Designing a nanobody against an Hpt domain

How can a binder cover an oily patch that has charges along its edge? This site, on an Hpt domain-containing protein from the PVC group of bacteria, is mostly helical, with leucines and a phenylalanine lying among acidic and other polar residues. Burying hydrocarbon is generally favorable, but polar groups that lose their water need new partners.

Target: MVLILLSLQVMNDIKTLIESAGDDRELAVDLLELFKEQAIEGIAALSDAVQKEDSKEAVHLAHKLVGSAIACGFIDLSQELRFIETECQREVPDDIEQRLQTVSQLLERGCNEMGRVLADEKLYEKGAYN

Starting nanobody: QVQLVESGGGLVQAGGSLRLSCAASGFTFDNYVMHWYRQAPGKEREWVAAIIGRSGRTHYADSVKGRFTISRDNAKNTVYLQMNSLKPEDTAVYYCNVLDLSFSSESDYYWGQGTQVTVSS

Folding the sequences together gives this model.
Amino acid sequence: MVLILLSLQVMNDIKTLIESAGDDRELAVDLLELFKEQAIEGIAALSDAVQKEDSKEAVHLAHKLVGSAIACGFIDLSQELRFIETECQREVPDDIEQRLQTVSQLLERGCNEMGRVLADEKLYEKGAYN
Amino acid sequence: QVQLVESGGGLVQAGGSLRLSCAASGFTFDNYVMHWYRQAPGKEREWVAAIIGRSGRTHYADSVKGRFTISRDNAKNTVYLQMNSLKPEDTAVYYCNVLDLSFSSESDYYWGQGTQVTVSS
Repeated sequence: MVLILLSLQVMNDIKTLIESAGDDRELAVDLLELFKEQAIEGIAALSDAVQKEDSKEAVHLAHKLVGSAIACGFIDLSQELRFIETECQREVPDDIEQRLQTVSQLLERGCNEMGRVLADEKLYEKGAYN
Repeated sequence: QVQLVESGGGLVQAGGSLRLSCAASGFTFDNYVMHWYRQAPGKEREWVAAIIGRSGRTHYADSVKGRFTISRDNAKNTVYLQMNSLKPEDTAVYYCNVLDLSFSSESDYYWGQGTQVTVSS
């Protein structure tokens, strides 16, 4: 059980990010930075929509963030954003502030993890990112 | 809808130059990566160059560094590939492709129909 759960906790897919970057390491670094900048802006806009009780805008923004997260291989981030998207279709969940904090933490963790693999030429060259 | 239209291909002698264009509609450049790919007959598609929409930073495959230059004109929503010192090995159909980081649950890649480049020896 625990070993199976730990292997399933390798949630992010750096292969997807690298493929989105034409299999070029330097481009993958720049793509990761572009995604990070866009996601920070999108999370701020989502938080603002929630504070304004604009549930339609919150659903729209969460939906867009899910798509970009998937395209860059941020699987655990995309799952949390999908939950927020789904809940806001009914009503903003009571724990939305905690969930937005979790979203920010998943973004930071994923960027650090992917950044480390991209920076280590031996890991990248040997396909350890697979 | 997003549409990409490549142009500028043709027949050229080795050592010559061509400029390819990729005209884009249905989006703005800020959150995009624009790529050029090429595919020669019987070979797999090969990445050639990219430009980051927001920063303007460029990247090139080793096989084209120093010979090809990717650029953009944001006012025309167009990306260019200036190809100099062309070799017969550059013969391929050239495709532009955009990765749209602002779009949602479907595939975020858009492709053009391609433009043929033929380099004769």

Numbering runs sequentially along each chain, without an antibody scheme. All structures and changes in binding described here are predicted, and none is measured.

At the start, the binder's framework Trp47 and CDR2 residues Ala50, Ile52 and His59 gather around target Leu27. In CDR1, His35 hydrogen-bonds to the backbone of target Ser20, while Leu99 and Leu101 of CDR3 cover target Leu31. Every change is made to the binder, and each trial is built on and compared with the best design so far.

Problem: What happens with R54Q + R57S in CDR2?

Solution: The predicted effect is neutral. Arg54 forms salt bridges with target Glu37 and Glu41 and touches Leu34, whereas glutamine finds no lasting partner. Serine at 57 gives up the bridge to target Asp30, and binder Asn31 gains a hydrogen bond to target Gln38. Perhaps these bridges are worth little because water competes for the charges. The starting design stays.

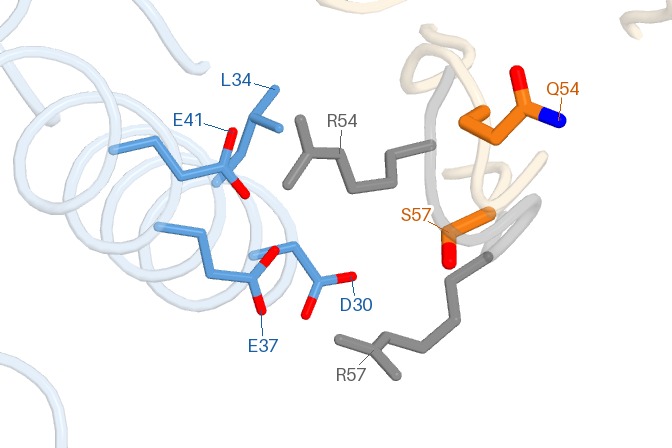
R54Q + R57S near target Asp30, Leu34, Glu37 and Glu41, with old side chains gray, new ones orange and target residues blue. These views use one predicted model apiece and draw its polar contacts as dashes; only those that persist from model to model count as bonds in the text.

Problem: And if R57S is paired with a CDR3 change, as R57S + L101Y?

Solution: The pair is predicted to destabilize the complex greatly. Leu101 lies against target Leu31, Leu34, Phe35 and Ser68, its backbone bonded to Gln38. Tyrosine keeps the leucines and reaches Cys72 but loses the rest. Since R57S was tolerated in the previous pair, the likelier cause is a large, polar-tipped ring fitting this oily patch poorly.

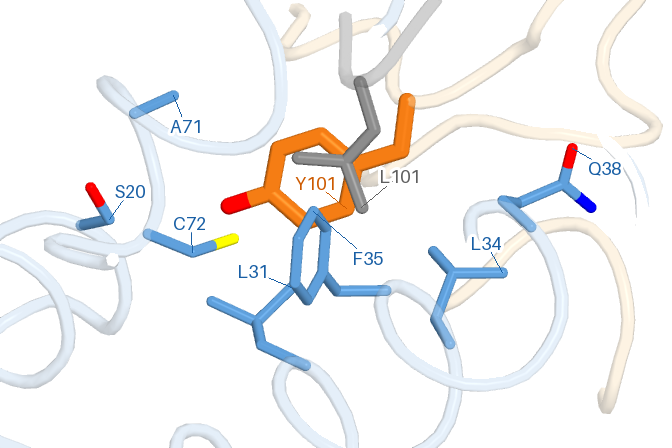
L101Y among target Leu31, Leu34, Phe35, Gln38 and Cys72.

Problem: What follows from Y32F + Y109L, in CDR1 and CDR3?

Solution: Predicted binding is essentially unchanged. Either ring at 32 only grazes target Leu34. Leucine at 109 loses the tyrosine's hydrogen bonds and packing with target Ser20, which suggests that those contacts are dispensable. Neither change is kept.

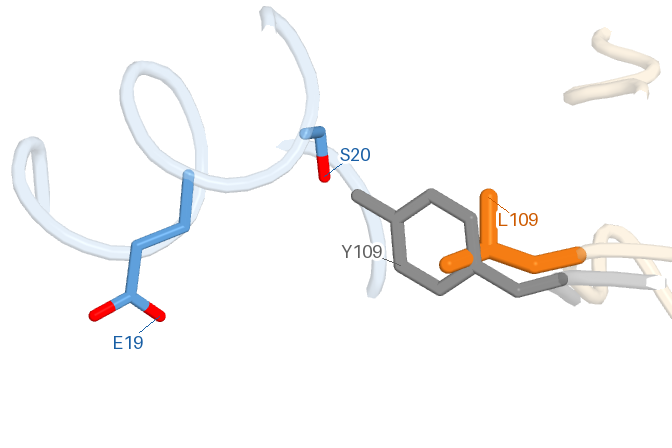
Y109L beside target Glu19 and Ser20.

Problem: How does CDR3 respond to F103Y + E106D?

Solution: The predicted effect is positive, and both changes are carried forward. Phe103 only brushes target Lys64, but Tyr103 settles against Glu41, Gly42, Ala45 and Leu61, with a backbone hydrogen bond to Gln38. Asp106 makes slight contact with target His60, while binder Asp100 and Asp108 pick up Lys64. A repositioned loop may explain the gain, though neither change is tested alone.

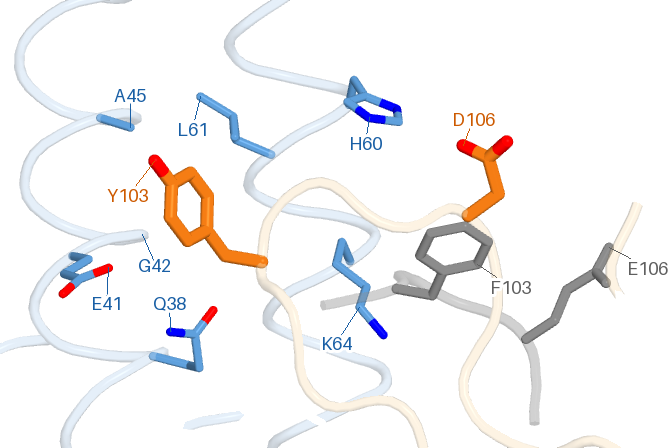
F103Y + E106D near target Gln38, Glu41, Ala45, His60 and Leu61, with the old binder laid onto the new pose.

Problem: What about N31Y + S104E, in CDR1 and CDR3?

Solution: Together they are predicted to stabilize the complex, and both join the best design so far. Asn31 reaches only target Gln38. Tyrosine spreads across Leu34, Glu37 and Gln38 and hydrogen-bonds to Glu41, suiting a place where hydrocarbon meets charge. Position 104 hardly reaches target His60 either way, so the tyrosine is the more plausible contributor.

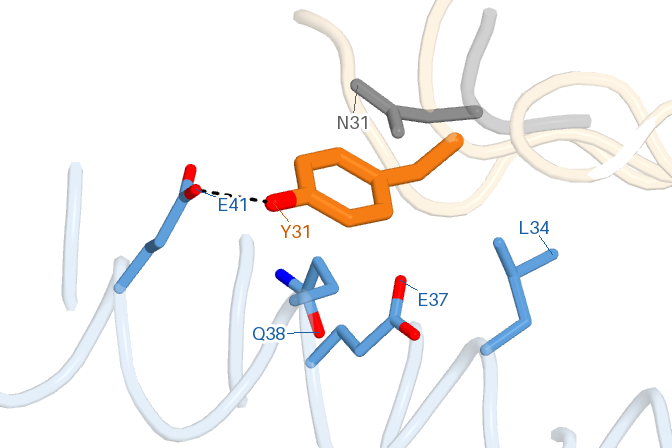
N31Y with target Leu34, Glu37, Gln38 and Glu41.

Problem: Where does Y32L + L101P lead?

Solution: The predicted effect is negative. Proline leaves target Leu34, Phe35 and Cys72 and lies against Lys64 and Ser68. Binder Leu32 now touches target Leu31 and Leu34, but the pose shifts and binder Tyr31 loses its packing. Proline's short, rigid ring probably cannot fill the space that leucine occupies.

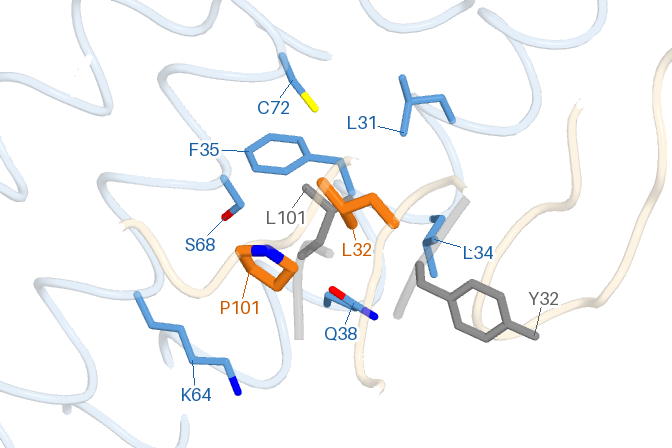
Y32L + L101P near target Leu31, Leu34, Phe35, Lys64, Ser68 and Cys72.

Problem: What does I52P + R54S do in CDR2?

Solution: It is predicted to destabilize the complex severely. Ile52 rests on target Leu27, Asp30 and Leu34, and Arg54 on Leu34. The variant cannot be placed reliably, so its contacts are unknown. Because Arg54 was replaceable earlier, suspicion falls on proline, which removes a branched side chain and constrains the backbone.

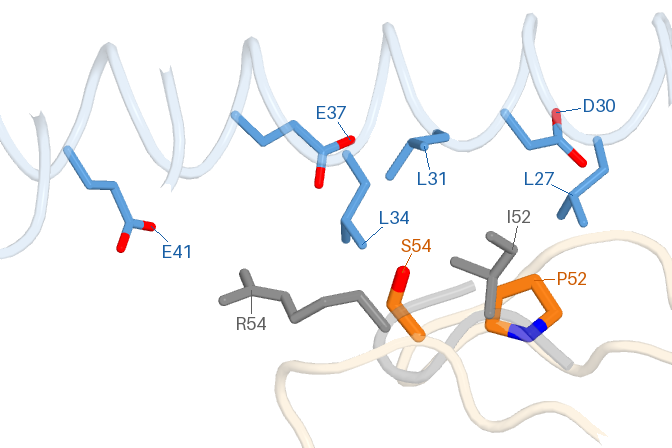
I52P + R54S laid onto the earlier design's pose, near target Leu27, Asp30 and Leu34.

Problem: How does Y31N + L99Y fare?

Solution: The predicted effect is strongly negative. Back at asparagine, position 31 holds only target Gln38. Tyr99 keeps leucine's contact with target Leu31 and adds Ala71, but binder His35 loses Ser20 and Ala21. Both the missing ring at 31 and crowding at 99 could contribute.

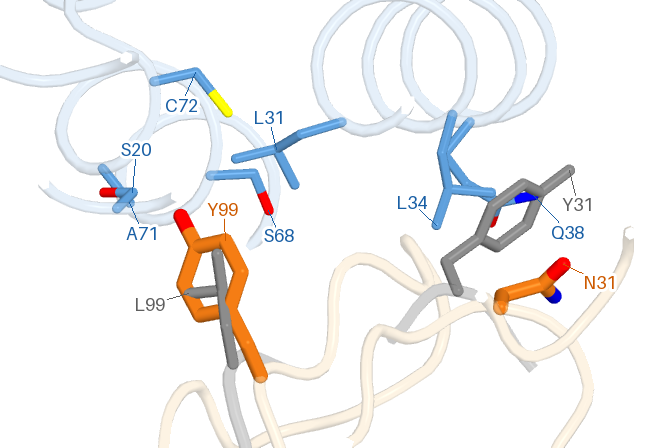
Y31N + L99Y with target Ser20, Leu31, Leu34, Gln38 and Ala71.

Problem: What is the result of R54H + Y103Q?

Solution: The predicted stability of the complex is about the same, and neither change is kept. Histidine touches target Leu34 as arginine does. In this comparison Tyr103 only skims target Lys64, as does glutamine. The tyrosine's earlier packing is thus not a constant feature, which may be why it can be replaced.

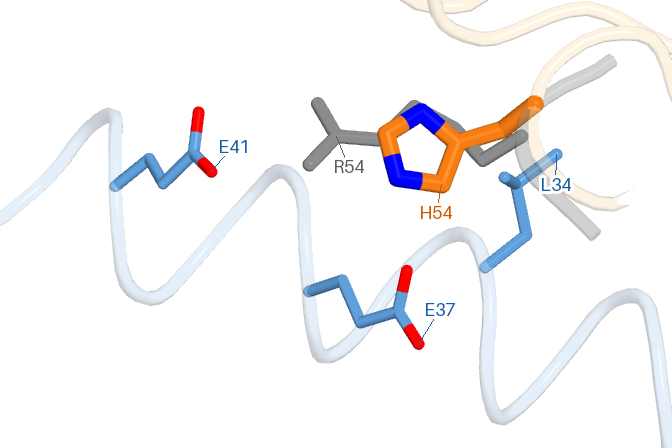
R54H beside target Leu34, Glu37 and Glu41.

Problem: What comes of H35D + L101S?

Solution: A large destabilization is predicted, and no dependable pose emerges. His35 had bonded to the backbone of target Ser20 and touched Ala21. Aspartate ordinarily cannot donate such a bond, and serine offers little hydrocarbon to target Leu34, Phe35 and Cys72 in place of Leu101. Either loss could be responsible.

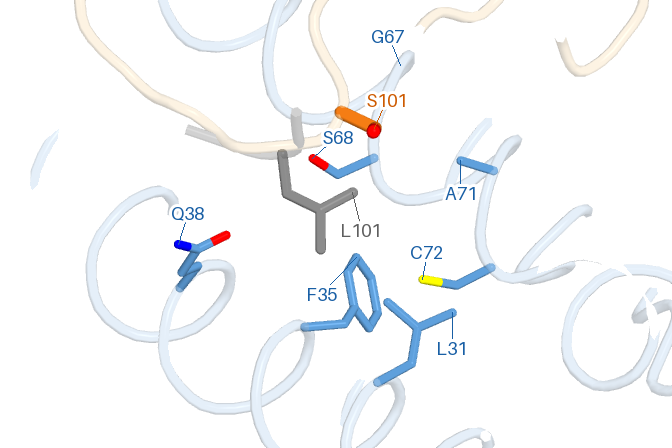
L101S near target Leu31, Phe35, Ser68 and Cys72.

Problem: What should we expect of Y31Q + D106V?

Solution: This pair has a large negative predicted effect. Gln31 touches only target Gln38, giving up Leu34, Glu37 and the hydrogen bond to Glu41. Asp106 had only a glancing contact with target His63, and valine has none that persists. The likelier explanation is that an amide cannot supply the broad face of the ring at 31.

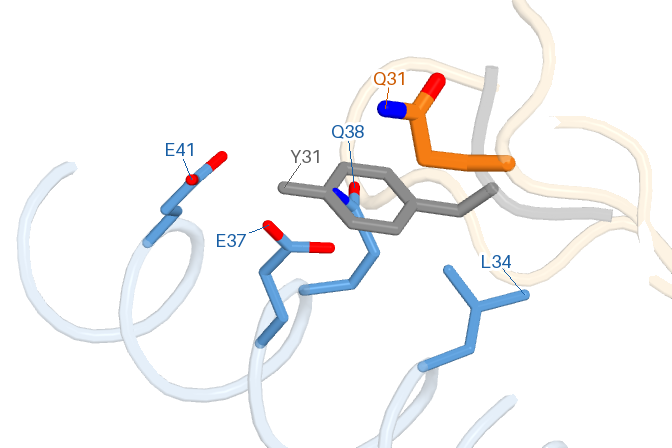
Y31Q with target Leu34, Glu37, Gln38 and Glu41.

Problem: How about R57K + D106G?

Solution: These changes are predicted to destabilize the complex. Lysine preserves the salt bridge to target Asp30 without arginine's packing, and Gly106 just reaches Lys64. Elsewhere, binder Tyr31 loses target Glu37 and its bond to Glu41. Glycine may loosen CDR3, but the contacts do not single out a cause.

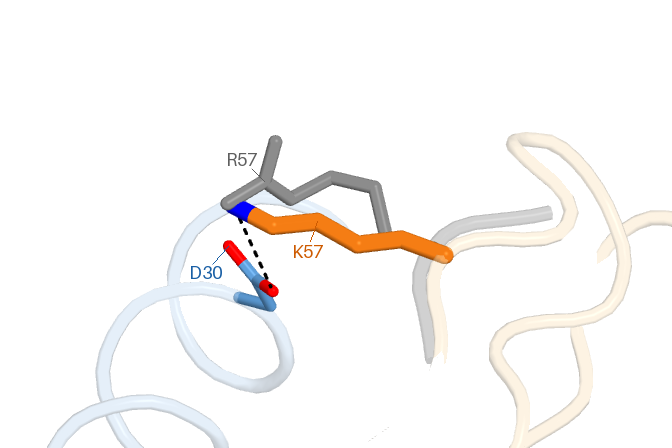
R57K beside target Asp30.

Problem: What happens when I52P + L101T alters both CDR2 and CDR3?

Solution: The predicted effect is sharply negative, with no trustworthy placement of the binder. The pair removes both aliphatic side chains that meet target Leu34. Threonine is shorter and more polar than leucine, and proline at 52 has already appeared in an unfavorable pair, so the blame cannot be divided.

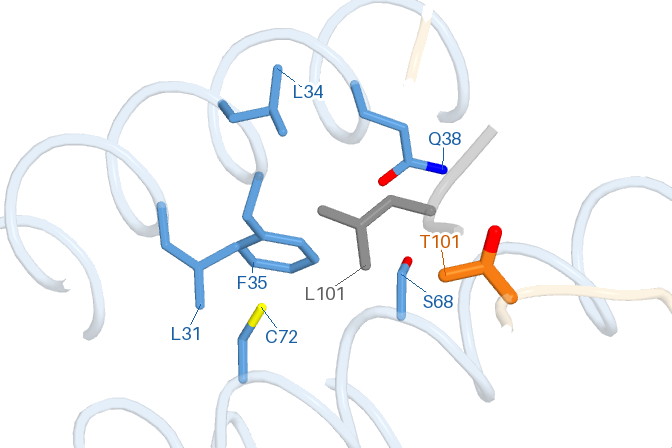
L101T laid onto the earlier design's pose, near target Leu31, Leu34, Phe35 and Cys72.

Problem: Does Y32F + D108S make a difference?

Solution: The predicted effect is negligible, and the best design so far stands. Phe32 again only grazes target Leu34. Asp108 has no persistent partner here, and serine merely brushes target Gly67 and Ala71. Both positions appear peripheral in this pose.

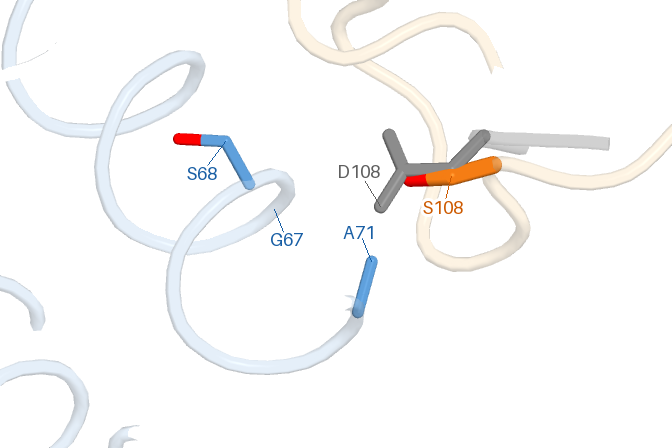
D108S near target Gly67, Ser68 and Ala71.

Problem: What is the effect of I52A + H59M in CDR2?

Solution: The complex is predicted to be much less stable, and its pose is left uncertain. Alanine removes most of the side chain that covered target Leu27, Asp30 and Leu34. Methionine cannot reproduce the hydrogen bond from His59 to Asp30, and may not match its fit against Glu26 and Leu27. Position 52 is again implicated, though not isolated.

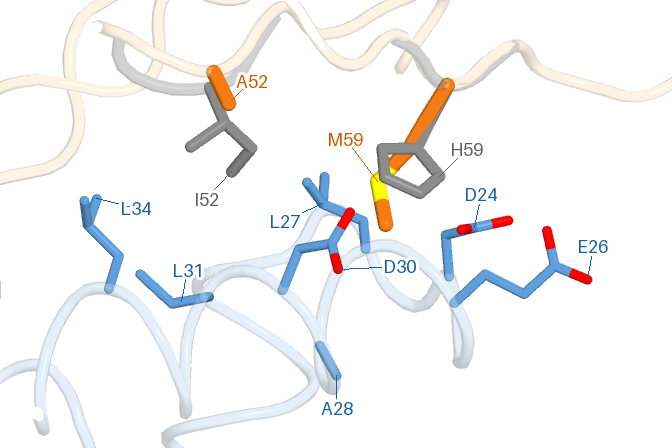
I52A + H59M laid onto the earlier design's pose, near target Glu26, Leu27, Asp30 and Leu34.

Problem: How does the interface take L101F + S107T?

Solution: The predicted effect is negative. Phenylalanine retains target Leu34, Phe35 and Cys72 and trades Ser68 for Leu31 and Gln38, while Thr107 hardly engages Lys64. However, binder Ile52 loses target Leu27 and Leu34, and Tyr31 loses Glu37. The bulkier ring may make its contacts at its neighbors' expense.

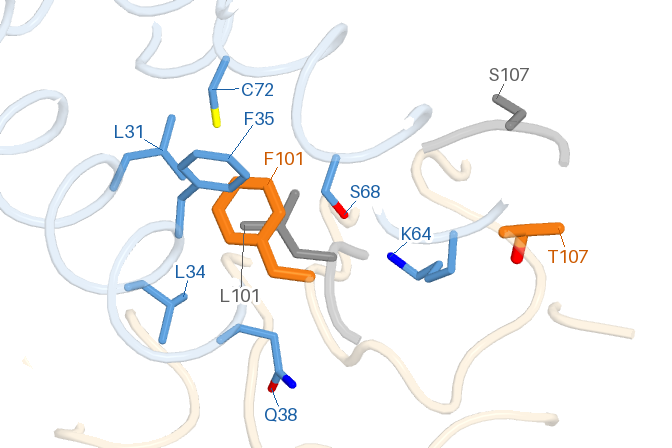
L101F + S107T among target Leu31, Leu34, Phe35, Gln38, Lys64 and Cys72.

Problem: What does D100I + Y109R do in CDR3?

Solution: It is predicted to stabilize the complex, and both changes are kept. Neither residue at 100 has a steady target partner, and Arg109 exchanges tyrosine's hydrogen bond to target Ser20 for faint contact with Glu19 and Ser20. Nearby, binder Leu101 gains target Gln38, Tyr103 gains Leu65, and the Glu104 backbone bonds to His60. The changed residues' own contacts do not explain the gain, which may come from loop shape or from less negative charge facing an acidic target.

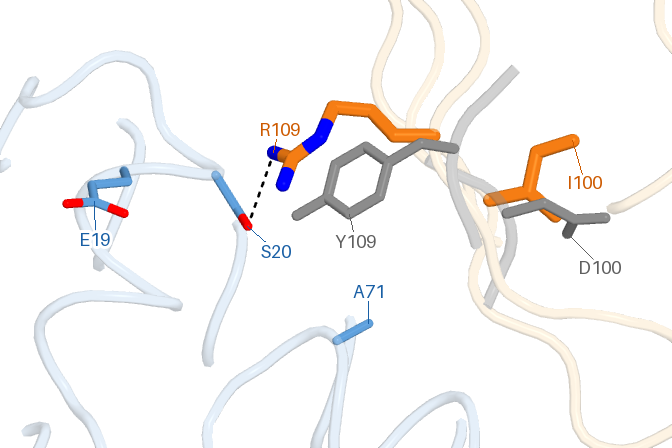
D100I + Y109R near target Glu19, Ser20 and Ala71.

Problem: What follows from Y31H + S107D?

Solution: Destabilization of the complex is predicted. Histidine still covers target Leu34, Glu37 and Gln38 but no longer reaches Glu41. Aspartate loses serine's contact with target Ser68, and binder Tyr103 parts from Gln38 and Glu41. The shorter ring and the added charge could each play a part.

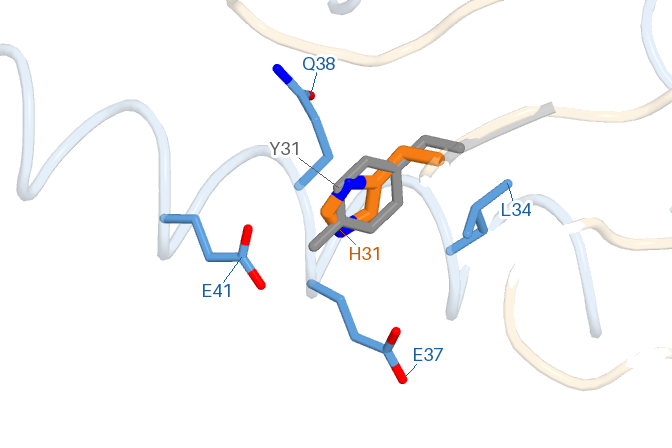
Y31H with target Leu34, Glu37, Gln38 and Glu41.

The best design overall carries N31Y + D100I + F103Y + S104E + E106D + Y109R. It is predicted to bind far better than the start, with a confidently modelled interface.

Final nanobody: QVQLVESGGGLVQAGGSLRLSCAASGFTFDYYVMHWYRQAPGKEREWVAAIIGRSGRTHYADSVKGRFTISRDNAKNTVYLQMNSLKPEDTAVYYCNVLILSYESDSDRYWGQGTQVTVSS

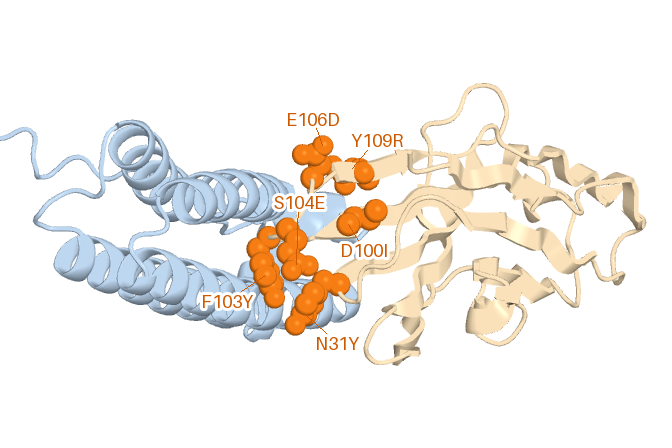
The final complex, with the target pale blue, the binder pale orange and the side chains that differ from the start as orange spheres.

What, then, does this target want? Paired changes make each assignment an inference, but the predictions favor medium-sized aliphatic side chains on the oily patch: Leu101 against target Leu34, Phe35 and Cys72, Ile52 against Asp30 and Leu34, and Leu99 against Leu31. At the acidic edge they favor Tyr31, whose ring covers target Leu34, Glu37 and Gln38 while its hydroxyl can reach Glu41. The modelled interface also retains binder Trp47, Ala50 and His59 around target Leu27, and the histidine hydrogen bonds from positions 35 and 59 to target Ser20 and Asp30.

There is more freedom at binder positions 54, 103, 108 and 109, and the CDR2 salt bridges appear optional, at least in the starting design. Changes in CDR3 can be favorable with little direct contact. The predictions argue against aromatic, small polar or proline residues at 101, proline or alanine at 52, and shorter replacements for Tyr31, as well as any added bulk that wins new contacts by displacing its neighbors.